The target is a bacterial glutathione peroxidase, with this sequence: MSIYEIIVQKQDGTDQSMSDFQGQVLLVVNTAPGCGLAPQYKELQELYDIYKDKGFVVLDFPCNQFLNQAPGSDEEINQTCSLTYGTSFPRFAKIEVNGAGASPLYRYLKKEKSTLLGGRIEWNFTKFLVDRQGRVVKRYLPTTSPLKLKEDIELYLEK
The starting binder is a nanobody, with each chain numbered sequentially from its first residue: QVQLVESGGGSVQPGGSLRLSCVVSGYTIIKLSTGWFRQVPGKGLEWVSGIYSIDSDTYYADSVKGRFTISQDNAKNTVYLQMNSLKPEDTAMYYCAALFLDERRAEMKEYWGKGTQVTVSS

Modelled complex:
Amino acid sequence: MSIYEIIVQKQDGTDQSMSDFQGQVLLVVNTAPGCGLAPQYKELQELYDIYKDKGFVVLDFPCNQFLNQAPGSDEEINQTCSLTYGTSFPRFAKIEVNGAGASPLYRYLKKEKSTLLGGRIEWNFTKFLVDRQGRVVKRYLPTTSPLKLKEDIELYLEK
Amino acid sequence: QVQLVESGGGSVQPGGSLRLSCVVSGYTIIKLSTGWFRQVPGKGLEWVSGIYSIDSDTYYADSVKGRFTISQDNAKNTVYLQMNSLKPEDTAMYYCAALFLDERRAEMKEYWGKGTQVTVSS
Repeated sequence: MSIYEIIVQKQDGTDQSMSDFQGQVLLVVNTAPGCGLAPQYKELQELYDIYKDKGFVVLDFPCNQFLNQAPGSDEEINQTCSLTYGTSFPRFAKIEVNGAGASPLYRYLKKEKSTLLGGRIEWNFTKFLVDRQGRVVKRYLPTTSPLKLKEDIELYLEK
Repeated sequence: QVQLVESGGGSVQPGGSLRLSCVVSGYTIIKLSTGWFRQVPGKGLEWVSGIYSIDSDTYYADSVKGRFTISQDNAKNTVYLQMNSLKPEDTAMYYCAALFLDERRAEMKEYWGKGTQVTVSS
């Protein structure tokens, strides 16, 4: 199964195929604006600004499963992220990442194992790097600063 | 200071049961998960089971699936491992470990107990 066969939901409730990102390097992140790791939004925006014209995109999936740190509607989340953190990368409808209701995208991504609990997403701001062919190439802990990913991003952009 | 204290180990015959407890105390940061590990003398450390603190979702090594059950009582800060249908190969020192998140420092921290012995023999 390819990541490009997966459908995600935009914040307006319409579907979007992951095939729309074919040929790009993707950084997929589950996020929460109320999280103590929320300063990472600014670092994610910095990565996006540096690399977006070279075929890189950050995909933001809000998730409320970690102590309810992303409450409210998709509109409220979008307003907070845009106004407070200045983010402009694509943001999707709020999802679940663990459990029976986990998004199909996250069921796919979690095949990349990195923790004592198998593929389970540990916390907000877990990051997955996806190459231009749709392969998950690396998973990063919630506590890994996005700016530390620059060398990996450049490698997979083929520079 | 974070402390993990195991108890409930002992000697049983094959086919018997034991219930291990791990009391986790002294923390002010977020506890993400607690797991059980075991070590047979002369061999490396083996992961046995884990539980996520917030939703109680459970995970097991293939060697113990169907025989062991992990659970938690958050009011008592205790994680349990119910071990049924015990085999001689389950003989080991059993350790609990917990993974914590310090959001302010953006750090994950792992703490270990000192272990409790389980012996399965005729």
Every structure here is computed, and each change in binding is likewise a prediction, not a measurement.

The first round tests I51→Y in CDR2 of the binder. In the starting design, I51 sits at the margin of the interface, with only a slight contact to the target's L117. In simulations of the complex with the target, the I51→Y variant is predicted to bind less favorably than the best design so far, which at this point is the starting design itself. The new tyrosine finds no lasting partner on the target, and the binder's Y59, a neighbor in CDR2, loses its packing against L117. A likely reason is that the bulky aromatic ring adds size here without adding a contact to pay for it. The starting design therefore remains the reference.

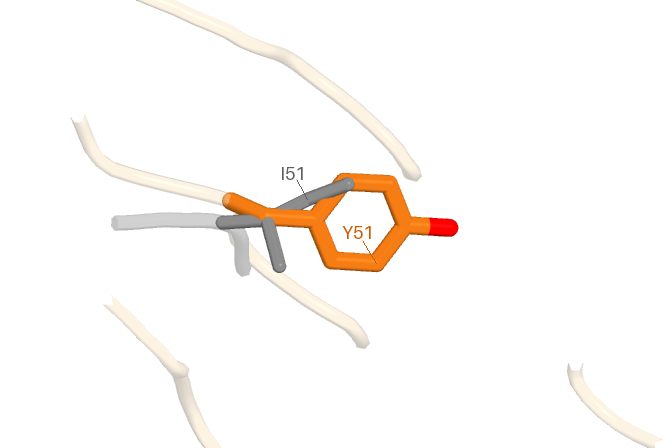
Close-up of I51→Y, with the old side chain in gray and the new one in orange; target residues are blue in these views, but none is close enough to be drawn here. Only one of the repeated predictions is pictured each time, with dashes for its possible hydrogen bonds; the discussion ignores those that don't recur across predictions.

The second round moves along CDR2 to D57→E. D57 carries a negative charge and forms a salt bridge with the target's R120, and the replacement keeps that charge on a side chain one carbon longer. The verdict on D57→E is unchanged binding, as far as the model can tell. E57 still forms the salt bridge with R120. Around it, the binder's Y59 gains a hydrogen bond to the backbone of L117, while S33 in CDR1 no longer packs on that same leucine. The simplest inference is that the acidic charge is what matters at this position and that the longer side chain still delivers it. With no gain to carry forward, D57 stays.

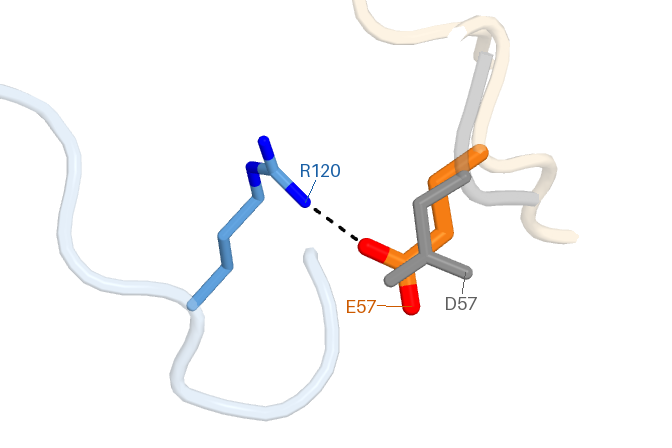
Close-up of D57→E beside the target's R120.

The third round makes the replacement I54→S, also in CDR2. I54 is a greasy side chain resting against two hydrophobic target residues, L67 and W123, and serine is both smaller and polar. For this binder, I54→S is predicted to hinder binding, and by a large margin. The model gives no reliable placement for the variant, so its new contacts cannot be read. Serine probably offers too little hydrophobic surface to replace what isoleucine gives to L67 and W123. The best design so far keeps I54.

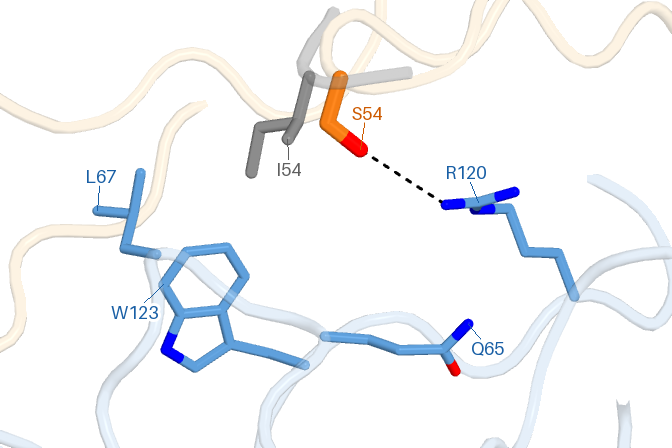
Close-up of I54→S with the target's Q65, L67, R120 and W123.

The fourth round turns to CDR3 with L101→I. L101 packs on the target's W123, and isoleucine has the same atoms and the same greasy character, but branches closer to the backbone. When L101→I is introduced into the best design so far, predicted binding to the target is improved. I101 keeps its packing on W123 and adds T143. Elsewhere, S33 and Y52 of the binder both give up their packing on L117, so the contacts do not all move in one direction. The change in side-chain shape may simply suit the surface formed by W123 and T143 better. I101 is carried forward into the new best design.

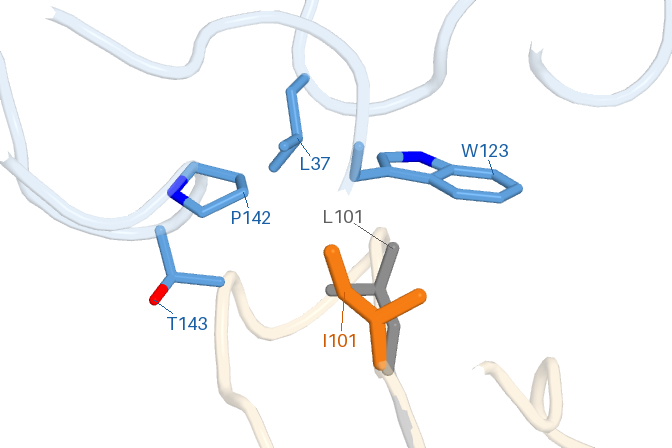
Close-up of L101→I with the target's L37, W123, P142 and T143.

The fifth round tests Y52→F in CDR2. In the best design so far, Y52 packs on the target's R120, and its side chain forms a hydrogen bond to the backbone of E122. Phenylalanine keeps the aromatic ring but lacks the hydroxyl group. Basically, Y52→F pushes predicted binding downward. F52 still packs on R120 and adds F66, and the binder's I54 also comes to rest on F66, but the hydrogen bond to E122 is gone. The extra greasy contacts apparently do not make up for that lost polar one. Y52 is retained.

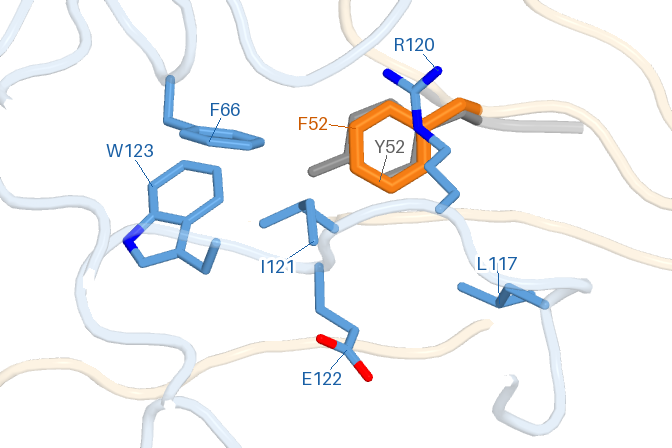
Close-up of Y52→F with the target's F66, L117, R120, I121, E122 and W123.

The sixth round returns to position 54 with I54→T. As before, the isoleucine packs on the target's L67 and W123. Threonine is branched like isoleucine, but it is smaller and carries a hydroxyl group. Once I54→T is made, the predicted interaction with the target is undermined, and badly so. Here too the model settles on no dependable placement, leaving no contacts to interpret. The outcome matches that of serine at the same position, which suggests that a branched shape is not enough and that the full greasy bulk of isoleucine matters. I54 stays in the best design so far.

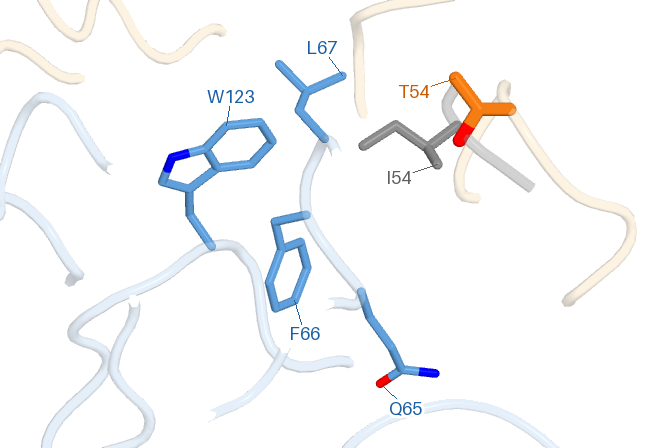
Close-up of I54→T with the target's Q65, F66, L67 and W123.

The seventh round makes the replacement L32→F in CDR1. L32 packs on the target's W123, and phenylalanine would bring a larger, aromatic side chain to the same tryptophan. In simulations of the complex with the target, the L32→F variant is predicted to bind far less favorably than the best design so far. This is not for want of contacts: F32 reaches both W123 and E122, and the binder's M108 now packs on P142. The one recorded loss is Y59's packing on L117, which hardly seems enough to account for so large a drop. The added bulk may fit poorly, but the contacts alone do not show it. L32 remains.

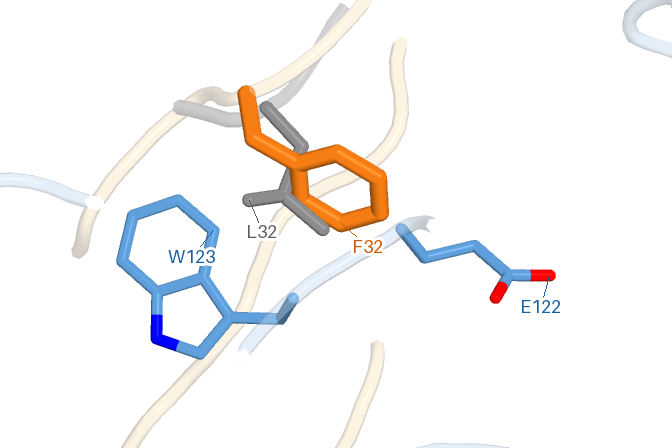
Close-up of L32→F with the target's E122 and W123.

The eighth round tests D55→S in CDR2. Like D57, D55 forms a salt bridge with the target's R120, and serine removes the charge while staying small and polar. The verdict on D55→S is greatly reduced binding, according to the prediction. S55 makes only a faint contact with R120. In CDR3, the binder's L99 and M108 pick up packing on L116 and P142 respectively, without rescuing the design. The likely reason is the missing negative charge opposite the arginine, a loss that D57, still in place, does not appear to cover. D55 is kept.

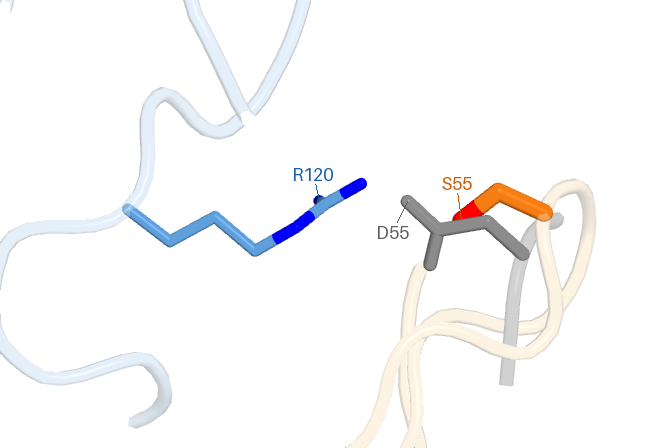
Close-up of D55→S beside the target's R120.

The ninth round keeps the charge at that same position with D55→E. The aspartate's salt bridge with R120 is the contact at stake, and glutamate could in principle form it from a longer side chain. For this binder, D55→E is predicted to hinder binding, again by a large margin. Yet E55 does form the salt bridge with R120, and the only loss noted is Y59's packing on L117. The contacts therefore leave most of the result unexplained. One cautious inference is that position 55 is sensitive to side-chain length as well as charge, unlike position 57, where the same exchange makes little difference. The best design so far still has D55.

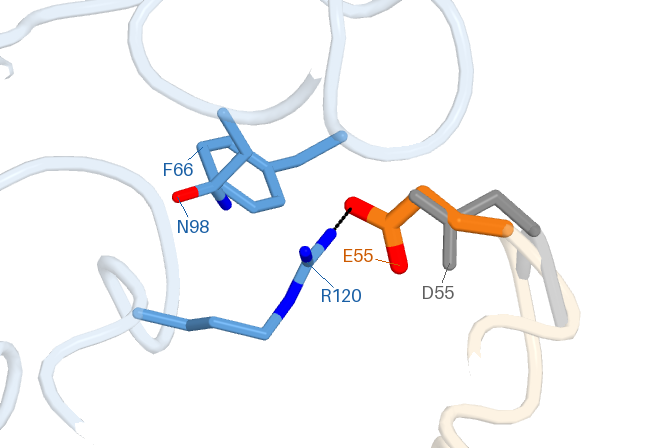
Close-up of D55→E with the target's F66, N98 and R120.

The tenth round replaces a residue that has no side chain to speak of: G50→K, at the start of CDR2. G50 has only a marginal contact with the target's L117, whereas lysine brings a long, flexible chain ending in a positive charge. When G50→K is introduced into the best design so far, predicted binding to the target is improved. K50 packs on L117 and forms a salt bridge with E122. The binder's Y52 shifts its interactions as well: it now packs on E122 and hydrogen-bonds to that residue's side chain instead of its backbone. The new pairing of opposite charges, lysine with glutamate, probably accounts for much of the gain. K50 joins I101 in the new best design.

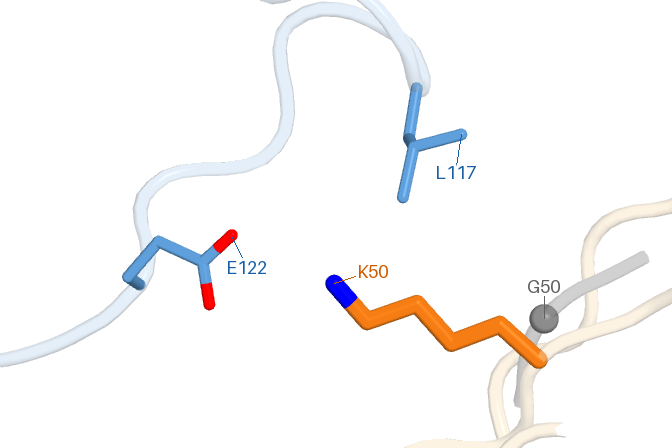
Close-up of G50→K with the target's L117 and E122.

The eleventh round tests Y52→N in this updated background. Y52 now packs on the target's R120 and E122 and hydrogen-bonds to E122. Asparagine is polar, but much smaller and without a ring. Basically, Y52→N pushes predicted binding sharply downward. N52 packs on R120 and hydrogen-bonds to it, but all contact with E122 disappears. A new hydrogen bond seems unable to stand in for the broad surface of the tyrosine. Y52 is kept.

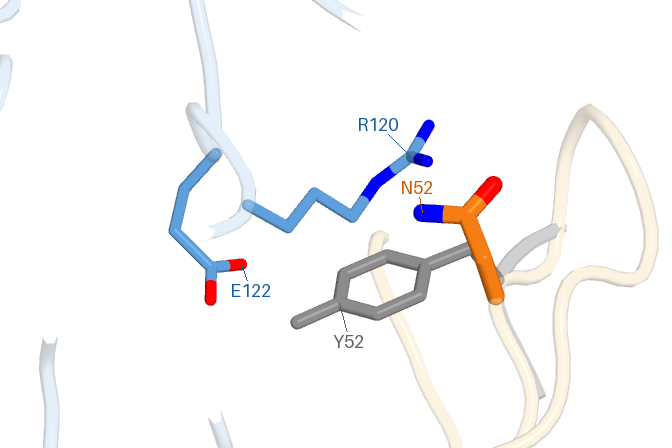
Close-up of Y52→N with the target's R120 and E122.

The twelfth round repeats Y52→F, this time with K50 present. The tyrosine's contacts are those just described: packing on R120 and E122, plus the hydrogen bond to E122. Once Y52→F is made, the predicted interaction with the target is preserved about as it is in the best design so far. F52 loses its contacts with E122 but packs on both R120 and L117. The same exchange is predicted to be harmful before K50 is added, so the value of the tyrosine's hydroxyl appears to depend on its surroundings. One possible reason is that K50 already engages E122, making the tyrosine's own hold on it less critical. With no clear advantage to phenylalanine, Y52 stays.

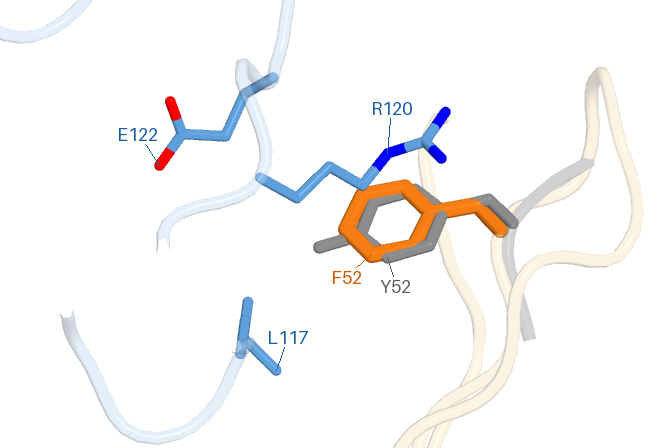
Close-up of Y52→F, in the background containing K50, with the target's L117, R120 and E122.

The thirteenth round moves to CDR3 with M108→V. M108 packs on the target's L141 and T143 with a long, flexible, greasy side chain, and valine is hydrophobic too, but shorter. In simulations of the complex with the target, the M108→V variant is predicted to bind less favorably than the best design so far. V108 loses L141 and keeps only a light touch on T143, while the binder's K50 no longer packs on L117. Valine is probably too short to cover the surface that methionine reaches. M108 remains.

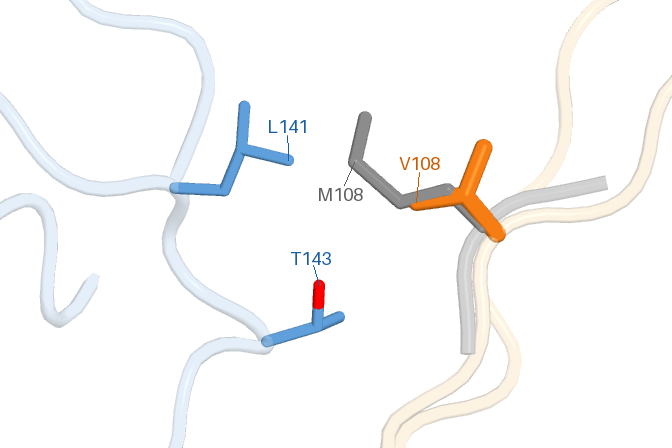
Close-up of M108→V with the target's L141 and T143.

The fourteenth round brings a positive charge to position 52 with Y52→R. The tyrosine it replaces packs on R120 and E122 and hydrogen-bonds to E122. The verdict on Y52→R is greatly reduced binding, again as a prediction. R52 forms a hydrogen bond to the backbone of I121, but it also places its charge close to the target's own R120, and the binder's framework residue W47 loses its packing on L117. Repulsion between the two arginines is a plausible cause, added to the loss of the aromatic ring. The best design so far keeps Y52.

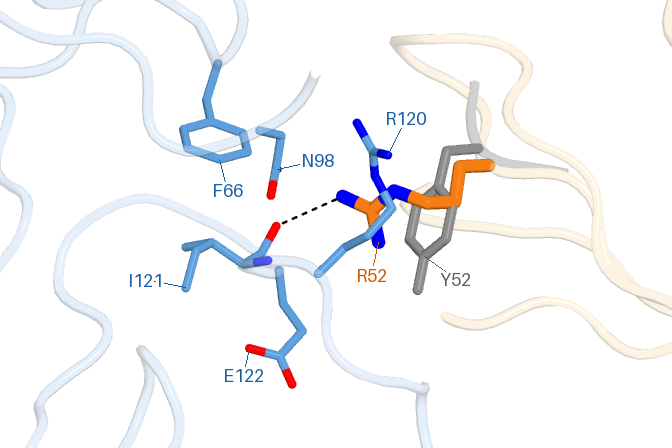
Close-up of Y52→R with the target's F66, N98, R120, I121 and E122.

The fifteenth round makes the replacement L99→K in CDR3. L99 has no steady contact with the target in the best design so far, so a greasy side chain is exchanged for a long, charged one at little apparent cost. For this binder, L99→K is predicted to help binding. K99 forms a salt bridge with the target's E122, although M108 gives up its packing on L141. The likely gain is a favorable charge pairing where the leucine had no defined role. K99 is carried forward with K50 and I101.

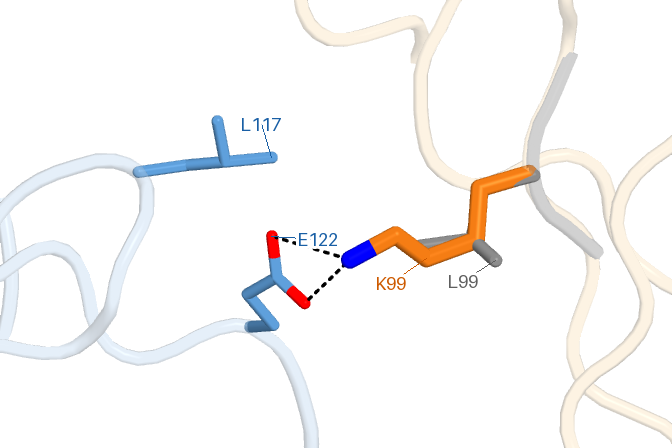
Close-up of L99→K with the target's L117 and E122.

The sixteenth round returns to position 52 with Y52→L. The tyrosine still packs on R120 and E122 and hydrogen-bonds to E122, and leucine offers greasy bulk without a ring or a hydroxyl. When Y52→L is introduced into the best design so far, predicted binding to the target is weakened by a large margin. L52 packs on R120 alone. Since phenylalanine fares much better at this position, the aromatic ring is probably a large part of what leucine lacks. Y52 stays.

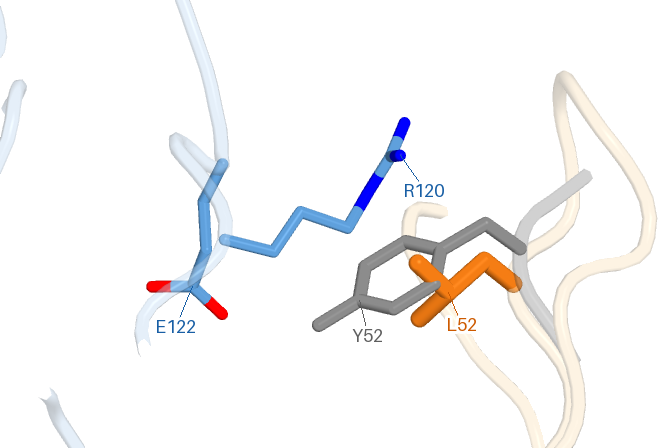
Close-up of Y52→L with the target's R120 and E122.

The overall best design is the one from the fifteenth round, which combines L101→I, G50→K and L99→K and is predicted to bind far better than the starting design: QVQLVESGGGSVQPGGSLRLSCVVSGYTIIKLSTGWFRQVPGKGLEWVSKIYSIDSDTYYADSVKGRFTISQDNAKNTVYLQMNSLKPEDTAMYYCAAKFIDERRAEMKEYWGKGTQVTVSS

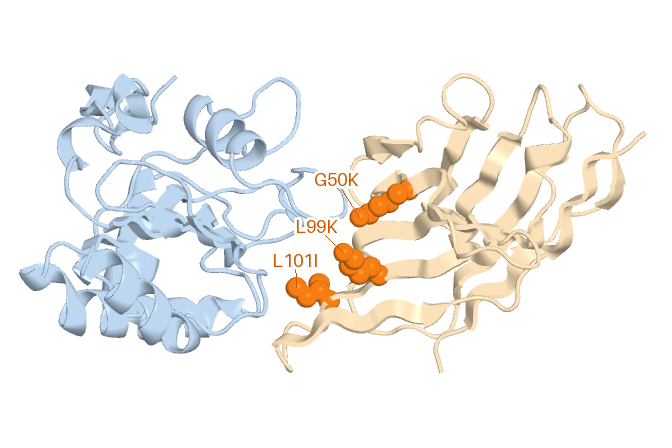
The whole final complex, with the target in pale blue, the binder in pale orange, and the side chains that differ from the starting design shown as orange spheres.

Taken together, the predictions favor a binder that pairs a greasy patch with well-placed charges. Around the target's L67 and W123, they favor hydrophobic side chains of the right size: isoleucine at 54, where serine and threonine both fail badly, leucine at 32, where phenylalanine does, and isoleucine over leucine at 101. I30 packs on the same two target residues, but it is never varied, so its importance is untested. Methionine is preferred to the shorter valine at 108, near L141, P142 and T143.

The target's R120 calls for negative charge. Position 57 accepts either aspartate or glutamate, while position 55 favors aspartate specifically, for reasons the contacts only partly reveal. The target's E122 calls for the opposite, and lysine at 50 and at 99 is predicted to help in each case. Position 52, which lies between these two charged residues, wants an aromatic side chain: tyrosine is the safe choice, phenylalanine is tolerated once K50 is present, and asparagine, arginine and leucine are all predicted to be costly.

What the predictions advise against is polar replacement in the greasy patch, positive charge near R120, and added bulk that gains no partner, as with tyrosine at 51. They also caution against counting contacts alone, since L32→F gains some and D55→E keeps its salt bridge, yet both are predicted to bind much less well.